Biochemist: The target is a DUF306 domain-containing protein from Microbacterium.

Target sequence: MSITIAAVLALTGCAGPQITSPVGEWVAVNDDDGSLSIRPDGTFTMTDASFNPLQGRDADNDFNATGTWLTARDNAEIALDFEEASQGSRDVEPRIYFVPFRSGTLRFQDAEGLFDIEFRLVDETSE

Starting minibinder: SKSIDEMYSFLENLTADDLKKIEGFDFSNIDSFSKEEMADMVSKILGNSDFDAADVDDEDEEMMFLMLELLKRKLQRRKQ

Every structure and binding outcome here comes from prediction, not measurement.

The first round is L66V, at a binder leucine resting against target L70 and A72. Does it make the binder stickier?

Structural biologist: Yes, it is predicted to be stickier and becomes the current lead. Valine keeps those contacts, while binder M63 gains target F98, binder L70 reaches target D81, and binder R73 hydrogen-bonds to target T68. A shorter side chain may let helix 4 settle closer.

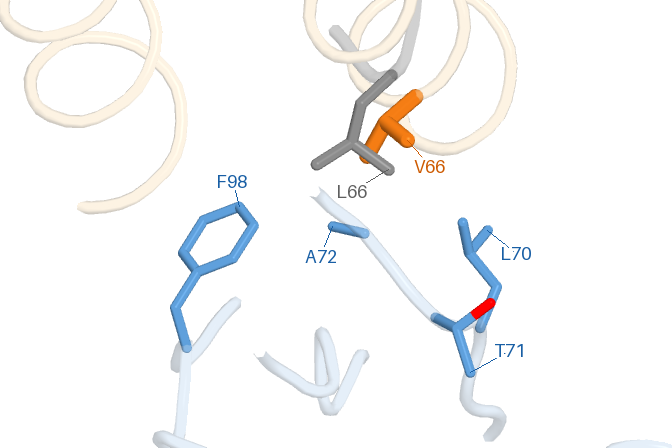
L66V, with the old side chain gray, the new one orange, and target L70, T71, A72 and F98 blue. Each close-up shows one of several predicted models, with close polar atoms joined by dashes; the text counts only contacts that most of the models share.

Biochemist: Binder L11, on helix 1, touches target I96 and F98. Does L11F cost us any binding?

Structural biologist: Yes, much of the predicted binding is lost. No reliable arrangement of the complex emerges; perhaps the rigid ring is too bulky there.

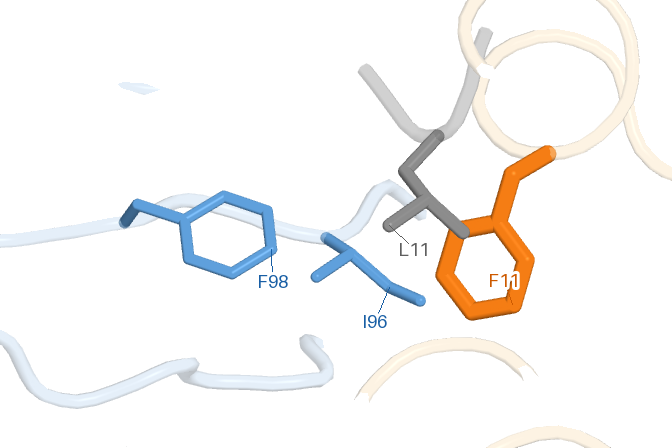
L11F beside target I96 and F98.

Biochemist: Binder Y8, on the same helix, lies against target R73, E77 and F98, hydrogen-bonding to E77. Tell me whether Y8W hurts or helps.

Structural biologist: It hurts badly in the prediction, leaving the binder's placement uncertain. Tryptophan is larger and lacks the hydroxyl, so it may serve target E77 poorly.

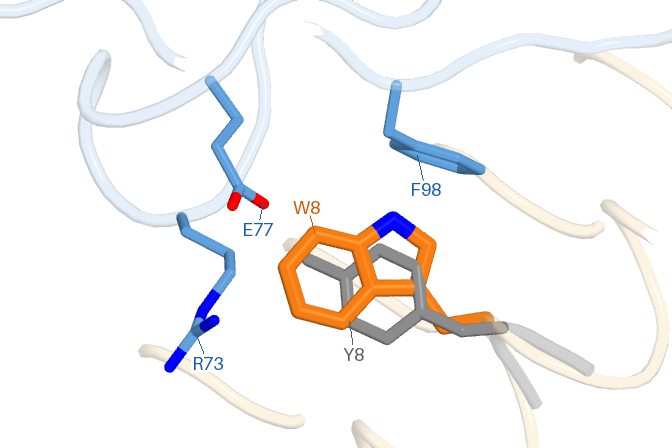
Y8W beside target R73, E77 and F98.

Biochemist: Does Y8R, replacing that same tyrosine, make the binder stickier?

Structural biologist: No, it is modelled as about equally sticky, so tyrosine stays. Arginine keeps target F98 and forms a salt bridge with target E77, but repulsion from target R73 may offset that. Binder L70 also loses target A79.

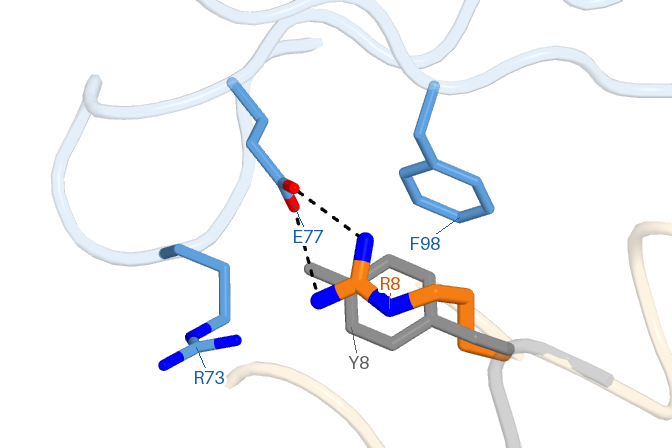
Y8R beside target R73, E77 and F98.

Biochemist: On helix 4, binder E59 pairs with target R73, and binder L70 nestles among target L70, A79, D81 and I96. Does E59P/L70N cost us anything?

Structural biologist: Yes, predicted binding falls steeply, with no trustworthy bound structure. Proline removes a charge and asparagine puts a polar group on a largely hydrophobic patch; either could be responsible.

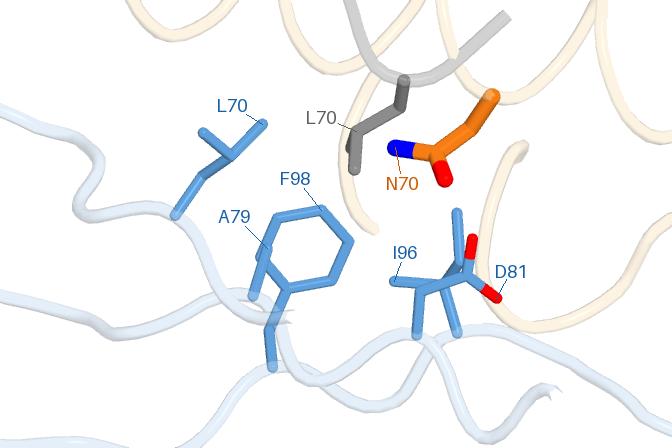
L70N beside target L70, A79, D81 and I96.

Biochemist: Binder R73 touches target L70 and hydrogen-bonds to target T68 and the W69 backbone. Binder K74 meets the target through a D81 salt bridge, an F82 backbone hydrogen bond and contact with I96. Does R73Y/K74M hurt or help?

Structural biologist: It hurts predicted binding severely, and the new contacts can't be trusted. Losing positive charge opposite an acidic patch is a plausible cause, though the mutations aren't separated.

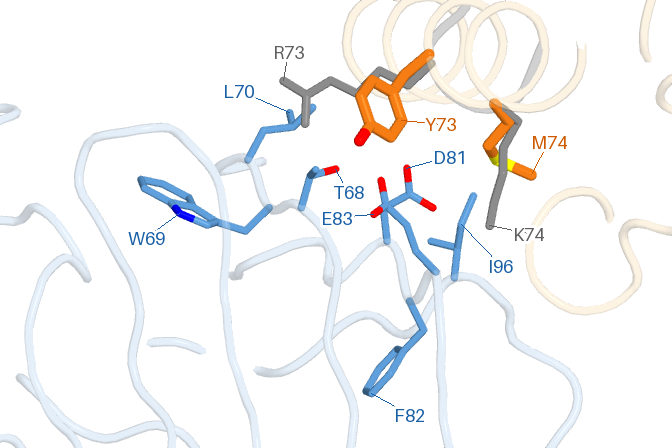
R73Y/K74M laid onto the earlier design's pose, near target T68, W69, D81 and F82.

Biochemist: Back to binder L11, against target I96 and F98. Is L11M stickier?

Structural biologist: No, predicted binding is about equal, and leucine stays. Methionine keeps target F98 but loses I96, while binder Y8 and M63 pick up target R73. Its flexibility may let it fit where phenylalanine apparently cannot.

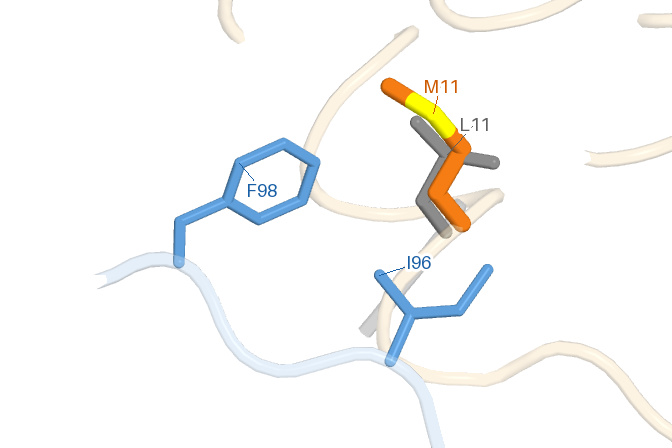
L11M beside target I96 and F98.

Biochemist: Binder V56 sits in a loop, with no lasting target contact. Does V56A cost us anything?

Structural biologist: No, it gains predicted binding and joins L66V in the current lead. Alanine doesn't engage the target either, though binder E62 now touches target A72. The effect is presumably indirect.

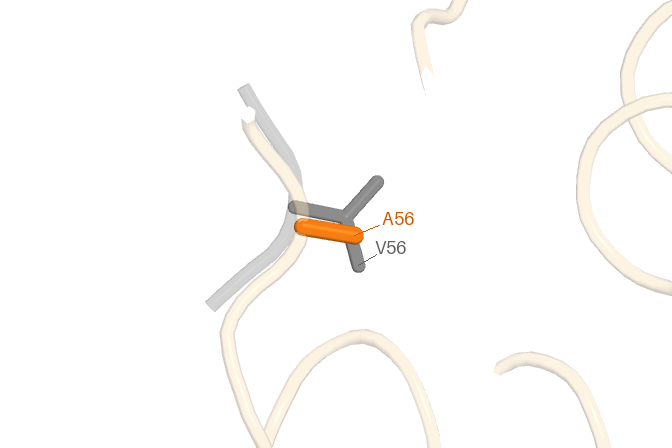
V56A, with no target residue close enough to draw.

Biochemist: Binder E62 lies against target A72 and R73, hydrogen-bonding to the target backbone at R73 and D74. Binder R77 hydrogen-bonds to target T68 and pairs with target D81 and E83. Say whether E62I/R77E hurts or helps.

Structural biologist: It hurts heavily in the model. Isoleucine only grazes target D74, and the new glutamate faces the like charges of target D81 and E83. Lost hydrogen bonds and repulsion could both contribute.

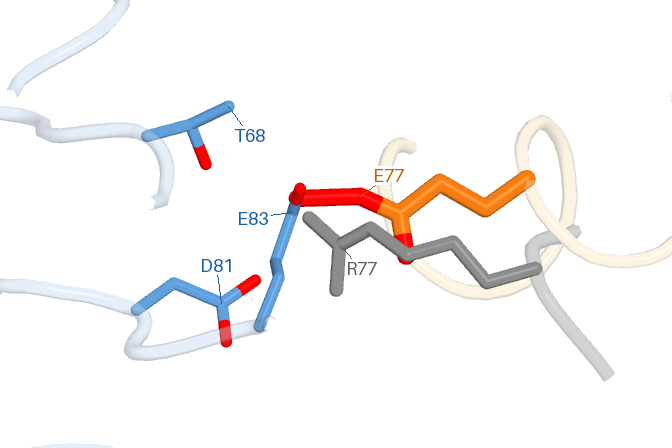
R77E beside target T68, D81 and E83.

Biochemist: Does K74L, replacing the lysine that meets target D81, F82 and I96, make the binder stickier?

Structural biologist: No, it is predicted to be far less sticky. Leucine finds no stable partner, and binder L70 loses target D81. This position seems to need a long, positively charged side chain.

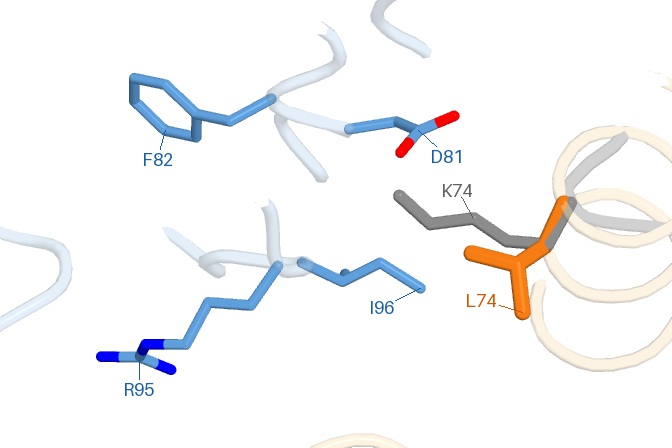
K74L beside target D81, F82, R95 and I96.

Biochemist: Binder E12, on helix 1, leans on target F98. Is there a cost to E12A?

Structural biologist: Yes, a large predicted loss. Alanine merely brushes target R95, and binder Y8 no longer rests against target E77. Glutamate's length probably helps cover the target's aromatic ring.

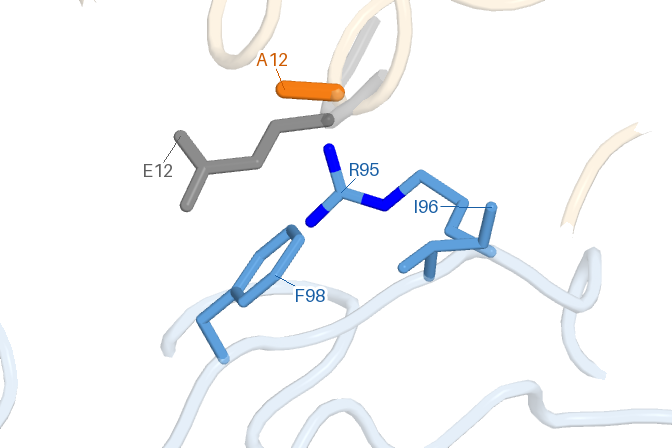
E12A beside target R95, I96 and F98.

Biochemist: Binder R77 reaches target T68, D81 and E83. Does R77H hurt or help?

Structural biologist: Neither, by prediction, so arginine stays. Histidine just rests against target E83, and binder E62 loses target A72. The salt bridges at this position appear dispensable.

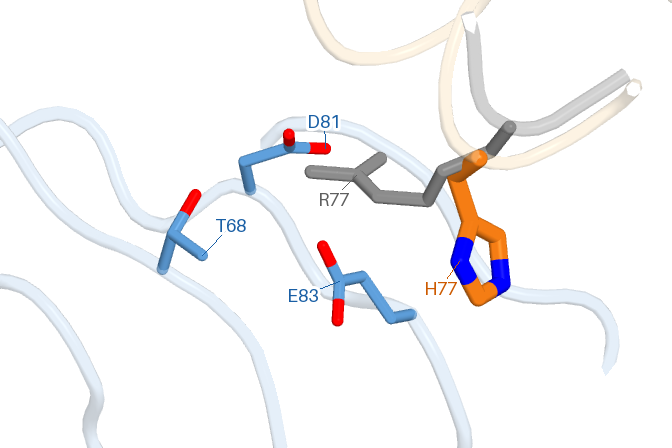
R77H beside target T68, D81 and E83.

Biochemist: Y8K/K74R replaces the tyrosine on target R73, E77 and F98 and the lysine on target D81, F82 and I96. Is the binder stickier?

Structural biologist: Yes, it is computed to be stickier, and both mutations enter the current lead. Binder K8 pairs with target E77 and touches F98, despite target R73 nearby. Binder R74 keeps the bonds to target D81 and F82, trading I96 for R95, and binder M63 gains target R73. Better charge pairing may contribute, but neither mutation can be credited alone.

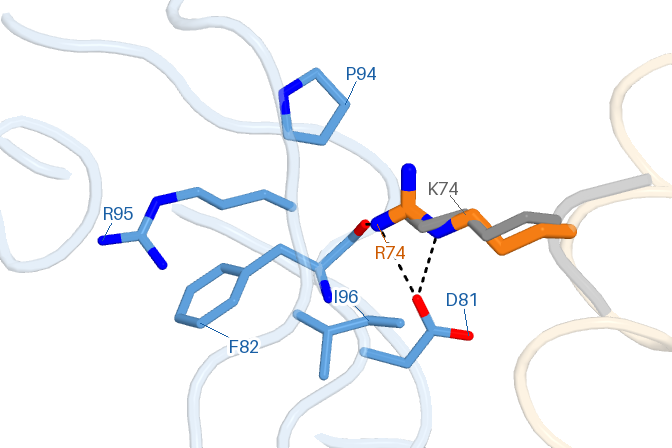
K74R beside target D81, F82, R95 and I96.

Biochemist: Binder E62 holds the target backbone at R73 and D74, and binder R74 meets target D81, F82 and R95. Does E62W/R74K cost us binding?

Structural biologist: Yes, predicted binding drops sharply. Tryptophan touches target T71 and D74, hydrogen-bonding to the T71 backbone; lysine resumes its earlier contacts, and binder M63 loses target R73. Losing glutamate's hold on the target loop may matter, but the reversion could too.

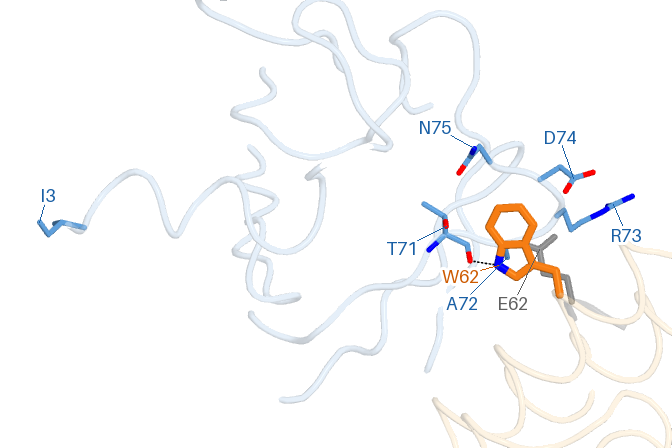
E62W beside target T71, A72, R73 and D74.

Biochemist: Binder K8 pairs with target E77 and touches target F98. Tell me whether K8D hurts or helps.

Structural biologist: It hurts predicted binding greatly. Aspartate pairs with target R73 instead, while binder E59 loses that partner and binder E12 loses target F98. The short acid probably competes for a salt bridge while abandoning more useful contacts.

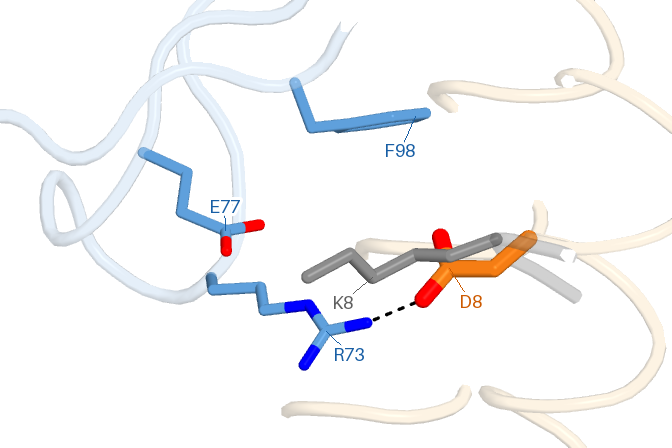
K8D beside target R73, E77 and F98.

Biochemist: Binder L11 touches target I96 and F98, and binder R73 contacts target T68 and L70. Does L11M/R73H make it stickier?

Structural biologist: No, it is modelled as less sticky. Methionine keeps leucine's contacts, and histidine touches target T68 and hydrogen-bonds to target E83. However, binder R74 loses the target F82 backbone, and binder R77 its bridge to target D81. Since L11M alone is neutral in an earlier round, R73H is the likelier cause.

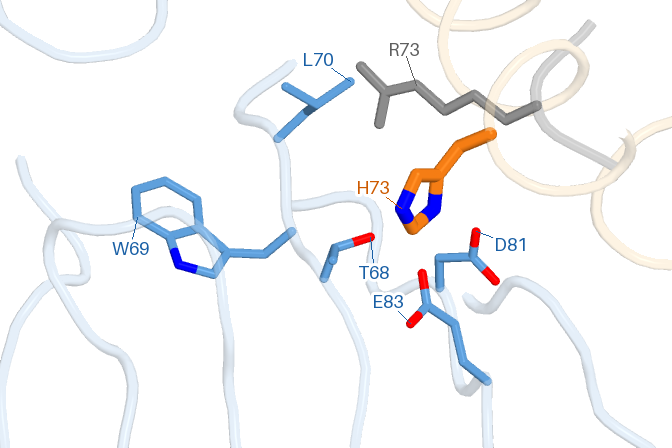
R73H beside target T68, L70, D81 and E83.

Biochemist: Binder N48 is a loop residue with no persistent target contact. Does N48I cost anything?

Structural biologist: No cost; predicted binding holds, and the current lead is unchanged. Isoleucine also stays clear of the target, which likely explains it.

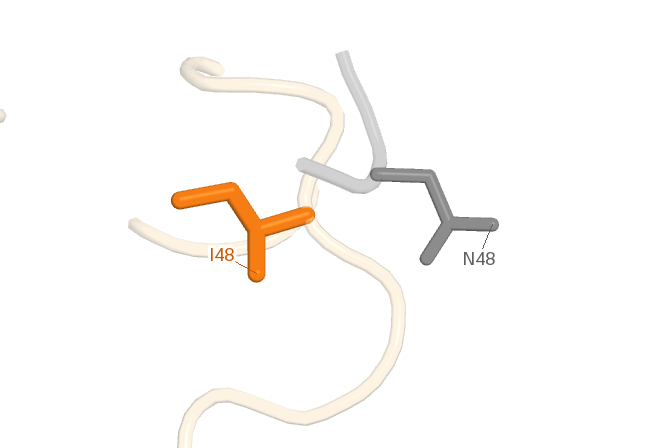
N48I, with no target residue close enough to draw.

Biochemist: Which design comes out best overall?

Structural biologist: The one carrying Y8K/V56A/L66V/K74R, predicted to bind far better than the start, with a confidently modelled interface.

Its sequence: SKSIDEMKSFLENLTADDLKKIEGFDFSNIDSFSKEEMADMVSKILGNSDFDAADADDEDEEMMFVMLELLKRRLQRRKQ

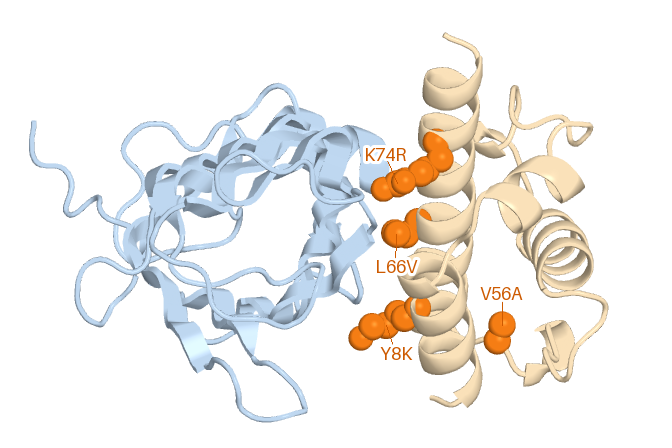
The final complex, target pale blue and binder pale orange, with side chains that differ from the start as orange spheres.

Biochemist: What does this target want from a binder?

Structural biologist: The predictions favor hydrophobic cover over its strands, edged with polar contacts. On binder helix 1, they favor leucine or methionine at 11 and glutamate at 12 against target F98, with lysine, arginine or tyrosine at 8 reaching both target E77 and F98.

On helix 4, they favor valine at 66 and a long positive side chain at 74 for target D81 and the F82 backbone, along with alanine at 56 in the preceding loop. They also support keeping binder E59 and E62 by the target's R73 loop, binder L70 on target L70 and I96, and binder R73 by target T68, though that evidence comes from paired mutations. Binder position 77 accepts arginine or histidine.

They argue against tryptophan or aspartate at binder position 8, phenylalanine at 11, alanine at 12 and leucine at 74. Less certainly, they disfavor bulky hydrophobic residues at 62 and an acid facing target D81 and E83.